A nanobody against a DUF2922 domain-containing protein

The site on this DUF2922 domain-containing protein poses a mixed chemical problem. Hydrophobic side chains lie beside small and polar ones across helix, strand and loop, and a nanobody must cover the former without burying polar groups unpaired. Every structure and binding effect described here is a model's prediction, not an experimental finding.

Target sequence: MATTTKTLKLTFLNGEKKKNSITLGDALDNLTEEQVRQAMNTIASANVFEKDGVAYYETPQSASYVERTVSDIFNDGANSELASADKQD

Starting nanobody: QWQLVESGGGLVQAGGSLRLSCTASGFTVSDKLIGWYRQTAGNEREWVAFILPYNLTMYADSVKGRFTISRDNAKNTVYLQMNSLKPEDTAVYYCAAYDAATRRSSWGQGTPVTVSS

Computed backbone of the complex, before any changes:
């Protein structure tokens, strides 16, 4: 069985000019560039996403829809969260 | 003028669920960044979940997969559904609204949540 997910990935430069991304799983799949730019600017201007004085999402850089297909070879019912939740961000 | 009223907090056992509500007056929630923060004694407030226009949602890593933020525009209300609660989720939960165009913010009074082990 194959499962396909579609997510919206928003990429910013942080306060140290390194890339940081947000992945949004429940986003509408037809957002326009203008709508996405507005959302990213709102996130950057809110100034609440920082750690130790470094803003996580300071400068909008890019946005894309990302589709991921998982074809299980084996799954005995329990999702071992640790691996699938992945600390990717 | 801008007012936010939280409700739904209380005492719950670990593994349980609560739904927090945040009802706005004086402005419309649909075009604002609306979010939940929480604060434990002696610590700074930390953000928990935000909802933006176009149903974009963001979650802190510590609550992903357990909490869900949603919005009911007809009731001018934002909800935080908290599942699989843990003792470390114990805090006072605050609702806040932010308007990027005016850089205006408003905060609710907070609703305490206690999760017993």
């Amino acid at each position: 069985m194959a499962t396909t997910t579609k997510t919206l990935k928003l990429t910013f430069l942080n306060g140290e000019k390194k890339k940081n991304s947000i992945t949004l799983g429940d986003a509408l799949d037809n957002l326009t560039e203008e709508q996405v730019r507005q959302a990213m600017n709102t996130i950057a201007s809110a100034n609440v996403f920082e750690k130790d004085g470094v803003a996580y999402y300071e400068t909008p850089q890019s946005a894309s829809y990302v589709e991921r297909t998982v074809s299980d070879i084996f799954n005995d019912g329990a999702n071992s969260e640790l691996a699938s939740a992945d600390k990717q961000d | 003028q801008w007012q936010l009223v939280e409700s739904g907090g209380g005492l719950v056992q670990a593994g349980g669920s609560l739904r927090l509500s945040c009802t706005a007056s004086g402005f419309t929630v649909s075009d604002k960044l609306i979010g939940w923060y929480r604060q434990t004694a002696g610590n700074e407030r930390e953000w928990v979940a935000f909802i933006l226009p176009y149903n974009l949602t963001m979650y802190a890593d510590s609550v992903k997969g357990r909490f869900t933020i949603s919005r009911d525009n007809a009731k001018n209300t934002v909800y935080l559904q908290m599942n699989s609660l843990k003792p470390e989720d114990t805090a006072v939960y605050y609702c806040a609204a932010y308007d990027a165009a005016t850089r205006r913010s408003s905060w609710g009074q907070g609703t305490p949540v206690t999760v017993s082990s």

Numbering is sequential along each chain and follows no antibody scheme. All substitutions are in the binder, and each trial is compared with the parent sequence, the best design up to that point.

Trial 1. L33I+L56H changes two leucines: L33 in CDR1 rests on target T42, and L56 in CDR2 lies against target L24, A27 and L31. The predicted effect on binding is strongly unfavorable. No reliable binding mode emerges. A polar imidazole may suit that nonpolar patch poorly, although branching at position 33 could also contribute.

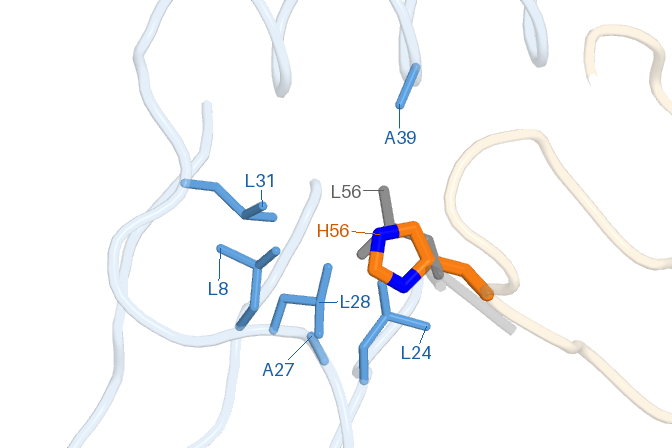
L56H near target L24, A27 and L31, with the old side chain in gray, the new one in orange and target residues in blue. The close-ups each come from a single predicted structure, whose polar contacts are dashed; only those that persist from model to model count as bonds in the text.

Trial 2. L52Y+M58Y puts two tyrosines into CDR2, where L52 touches target A39, T42 and I43, and M58 touches target I22, I43 and F49. In the model, the pair renders the binder stickier, and this variant becomes the parent sequence. Y52 keeps target A39 and T42, and Y58 keeps target I22. Elsewhere, binder W47 gains target V48, binder F50 gains target I43, and binder Y54 forms a backbone-to-backbone hydrogen bond with target L28, while binder A100 loses target T42. The benefit may come from the whole interface settling differently.

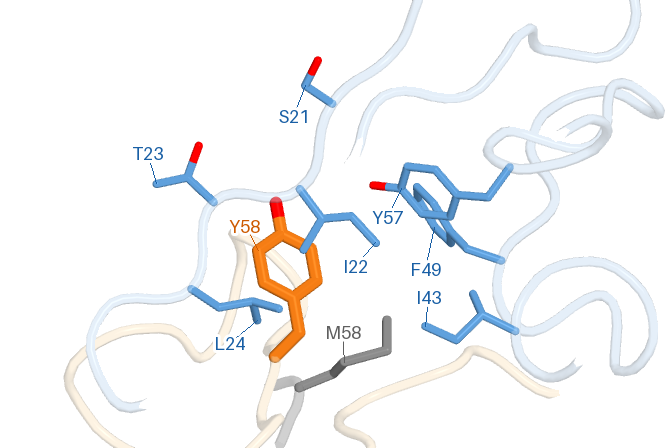
M58Y near target I22, L24, I43 and F49.

Trial 3. Y52F+Y58W removes the hydroxyl from the ring on target A39 and T42 and enlarges the ring on target I22. This sequence is predicted to bind far more loosely. It has no dependable placement, which suggests that aromatic character alone is insufficient: the hydroxyl may matter, or the indole may be too bulky.

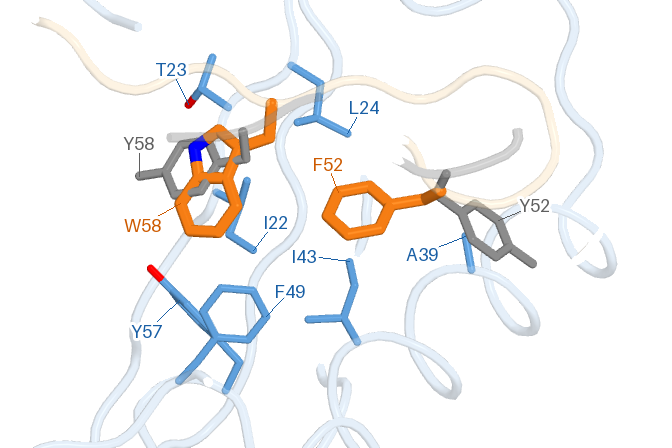
Y52F+Y58W near target I22, L24, A39 and I43.

Trial 4. F50V+Y58R replaces two rings, F50 against target I22, I43 and V48, and Y58 against target I22. Per the model, the pair appears to compromise binding severely. The complex becomes uncertain. Valine probably covers less of the hydrophobic patch, and arginine would bring a charge beside it.

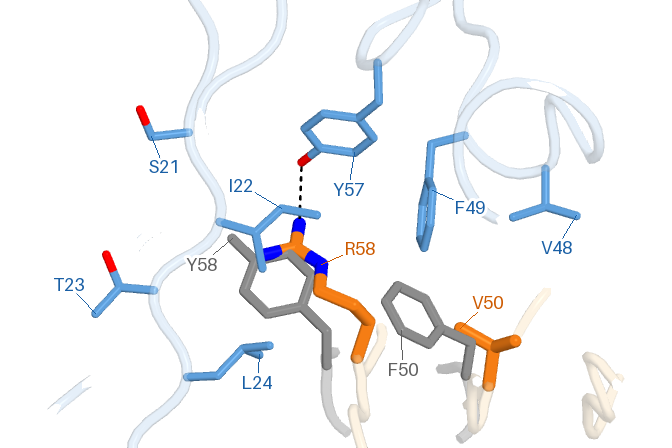
F50V+Y58R near target I22, V48 and F49.

Trial 5. Consider Y54F+Y98H. Binder Y54 lies on target L28, L31 and Q35 and bonds to the L28 backbone, while Y98 in CDR3 covers target T42, S45 and A46 and hydrogen-bonds to S45. The pair worsens predicted binding greatly, leaving no trustworthy contacts. Phenylalanine could still make the backbone bond, so the lost hydroxyl at 54 or the smaller ring at 98 is a likelier cause.

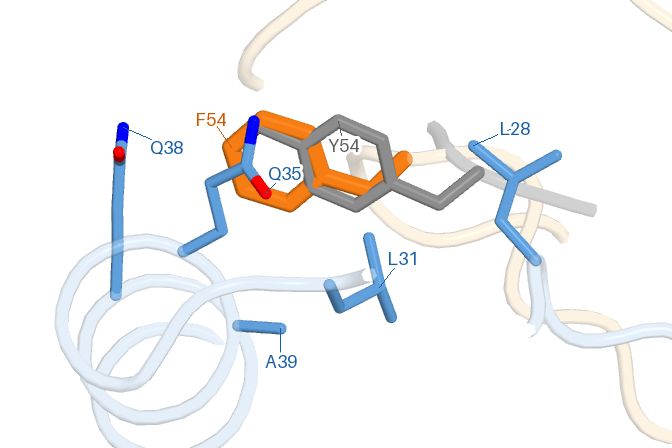
Y54F near target L28, L31, Q35 and Q38.

Trial 6. L33F+Y98L alters two residues that share target T42, with Y98 also reaching target S45 and A46. The computed verdict is highly detrimental. The nanobody finds no convincing position. Phenylalanine may crowd the helix, and a leucine side chain cannot hydrogen-bond to target S45.

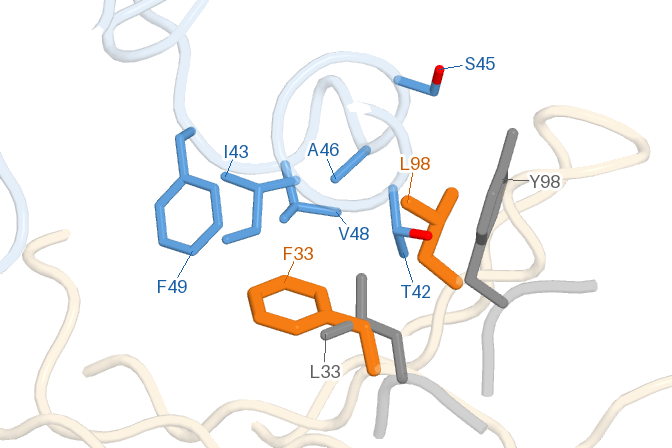
L33F+Y98L near target T42, S45 and A46.

Trial 7. N55V+Y98F removes polar groups from N55, which hydrogen-bonds to the backbone of target D26, and Y98, which bonds to target S45. For predicted binding, this is very unfavorable. No clear arrangement remains, and losing either hydrogen bond could be responsible.

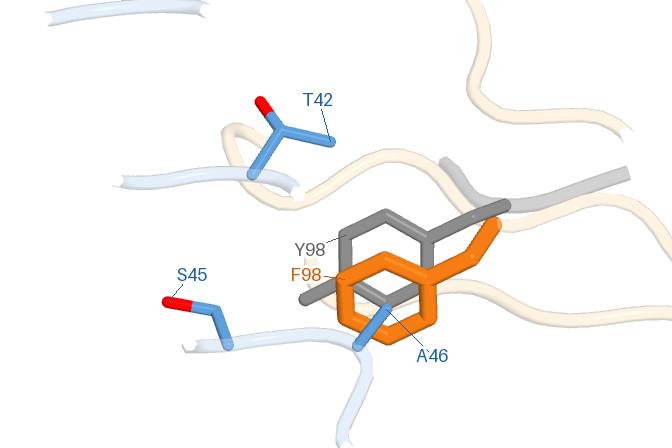
Y98F near target T42, S45 and A46.

Trial 8. L56I+A101T reshapes the leucine on target L24 and A27 and changes a CDR3 alanine with no persistent target contact. The pair makes the modelled binder stickier and is carried into the parent sequence. I56 touches only target L24, and T101 still has no regular partner. These contacts do not explain the gain.

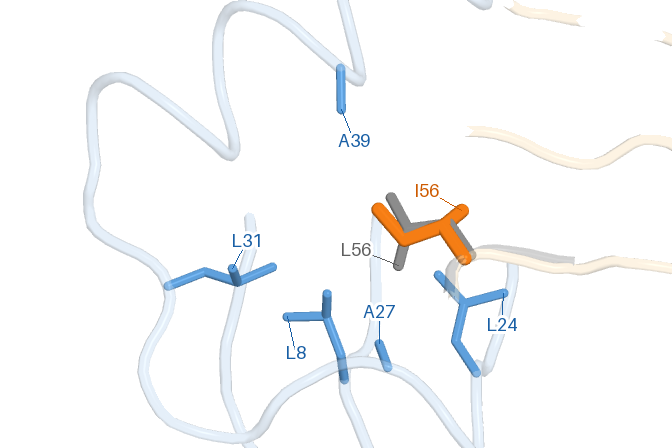
L56I near target L24, A27 and L31.

Trial 9. Y54H+N55H places histidines at neighboring positions, where Y54 engages target L28, L31 and Q35, and N55 now only grazes target D26, A27 and L28. The sequence is expected to bind much more loosely. Its placement is unresolved, perhaps because the smaller, more polar ring at 54 covers the target leucines poorly.

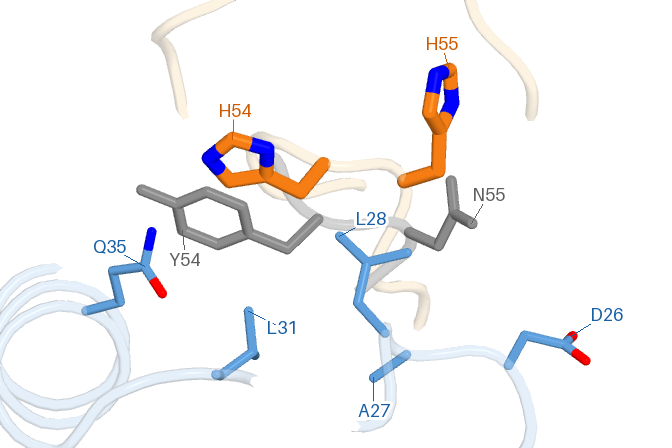
Y54H+N55H, overlaid on the earlier design's pose, near target D26, A27, L28, L31 and Q35.

Trial 10. Y54H+T57S again changes the tyrosine on target L28, L31 and Q35, and trims a threonine that brushes target L24 and D26. By computation, this appears to compromise binding heavily. No stable picture of the complex results. The shared Y54H is the natural suspect here and in trial 9, though it is never tested alone.

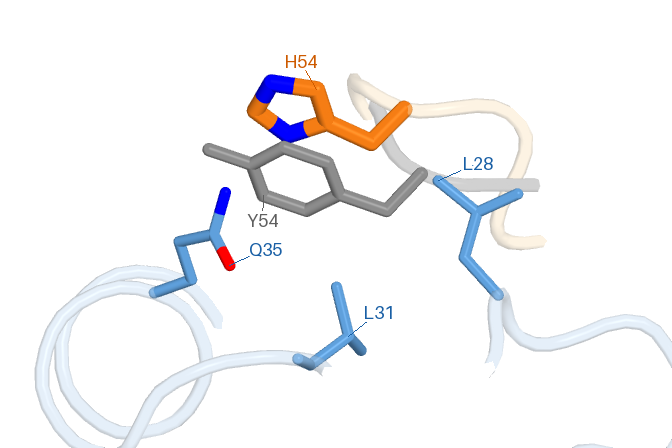
Y54H near target L28, L31 and Q35.

Trial 11. Consider T57M+Y98N, which lengthens the residue skimming target L24 and D26 and shortens the one covering target T42, S45 and A46. Predicted binding stays about the same, and the parent sequence is retained. M57 rests on target D26, while N98 keeps only target A46 and loses the hydrogen bonds to S45. Binder N55 gains a backbone-to-backbone bond with target A27, binder A100 meets target T42, and binder T101 hydrogen-bonds to target Q38. These gains may offset the losses, and in this setting tyrosine at 98 appears dispensable.

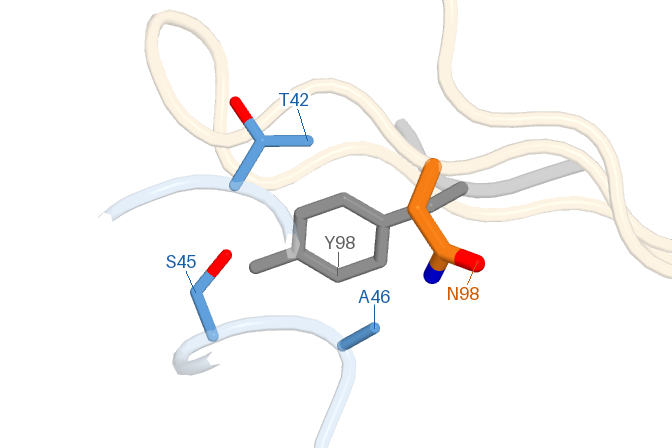
Y98N near target T42, S45 and A46.

Trial 12. Y52I+N55S exchanges the ring on target A39 and T42 for a branched chain and shortens the asparagine lightly touching target D26, A27 and L28. The modelled verdict is strongly detrimental. The interface is no longer well defined. Isoleucine may fail to reproduce the flat contact with the helix, though serine may share the blame.

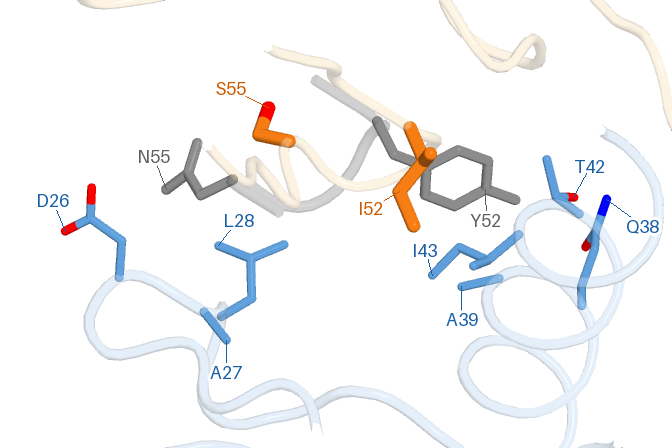
Y52I+N55S near target D26, A27, A39 and T42.

Trial 13. L33Q+N55Y makes the residue on target T42 and I43 polar and enlarges the one grazing target D26, A27 and L28. The prediction is sharply unfavorable, with no credible docking. Burying an amide against the helix may be costly, or the tyrosine may lack room beside the target loop.

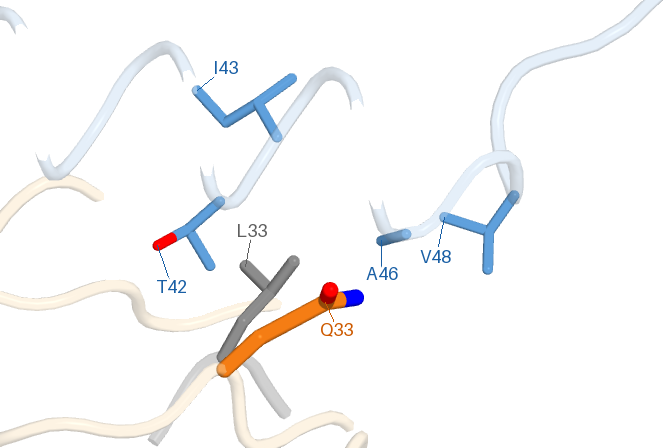
L33Q near target T42, I43, A46 and V48.

Trial 14. Y52V+Y54L puts aliphatic chains in place of the rings on target A39 and T42 and on target L28, L31 and Q35. In the model, this renders the binder far less sticky. Its orientation is uncertain, plausibly because much of the surface covering the helix and adjoining loop is gone.

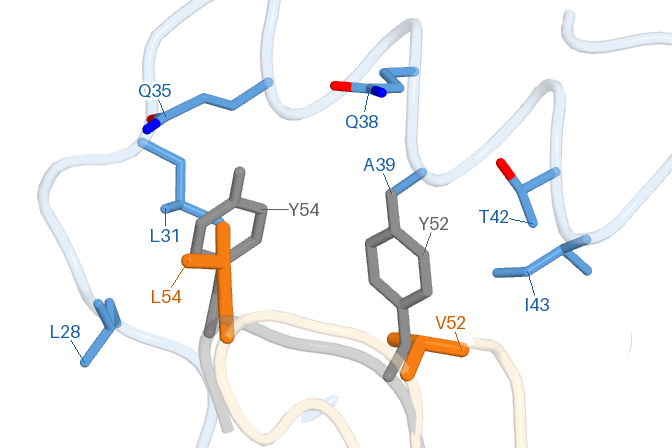
Y52V+Y54L, overlaid on the earlier design's pose, near target L28, L31, A39 and T42.

Trial 15. N55G+I56L removes the side chain bordering target D26, A27 and L28 and returns the residue on target L24 to leucine. This sequence is computed to bind far more loosely, and its contacts cannot be assigned reliably. Earlier parent sequences accommodate L56, so suspicion leans toward glycine, which may make CDR2 too flexible.

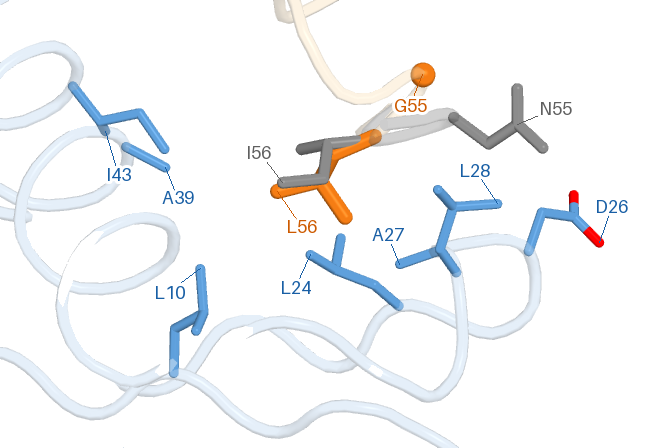
N55G+I56L, overlaid on the earlier design's pose, near target L24, D26, A27 and L28.

Trial 16. P53A+S105W changes a CDR2 proline and a CDR3 serine, neither in steady contact with the target. Per the model, the pair appears to boost binding, and it is kept. A53 still has no consistent partner, but W105 lies on target A46 and hydrogen-bonds to its backbone. Binder Y37 gains a hydrogen bond to the backbone of target V48, and binder Y54 gains one to target Q38. The tryptophan plausibly extends the interface, while removing proline may let CDR2 adjust; the two effects are not separated.

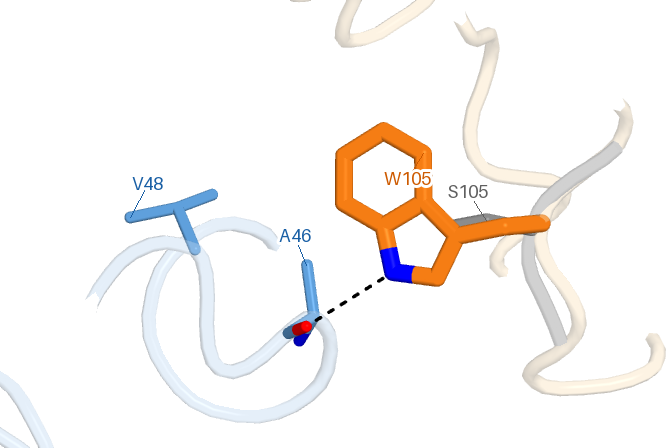
S105W near target A46 and V48.

The best design overall comes from trial 16 and carries L52Y+P53A+L56I+M58Y+A101T+S105W. It is predicted to bind far better than the starting nanobody, with a confidently modelled interface.

Final sequence: QWQLVESGGGLVQAGGSLRLSCTASGFTVSDKLIGWYRQTAGNEREWVAFIYAYNITYYADSVKGRFTISRDNAKNTVYLQMNSLKPEDTAVYYCAAYDATTRRWSWGQGTPVTVSS

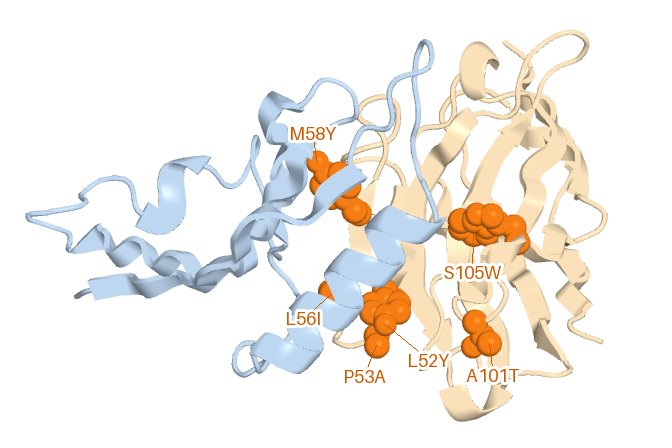
The whole final complex, with the target in pale blue, the binder in pale orange and side chains that differ from the start as orange spheres.

The predictions favor an aromatic CDR2 supported by hydrogen bonds. Binder Y52 covers target A39 and T42, and binder Y58 covers target I22 and L24. Binder Y54 spans target L28, L31 and Q35, bonding to the L28 backbone and to Q38. Hydrophobic binder residues complete the surface: L33 on target T42, W47 on target F49, F50 on target I43 and V48, and I56 on target L24. Around target S45, A46 and V48, the model prefers large side chains capable of hydrogen bonding, supplied by binder Y98, W105 and Y37, although N98 is tolerated alongside M57.

The predictions disfavor variants that shrink the rings at binder positions 50, 52 or 54, put tryptophan or arginine at 58, introduce polar residues at 33 or 56, or replace the asparagine at 55 beside the target loop. Because every substitution is tested in a pair, these cautions apply most securely to the combinations tried.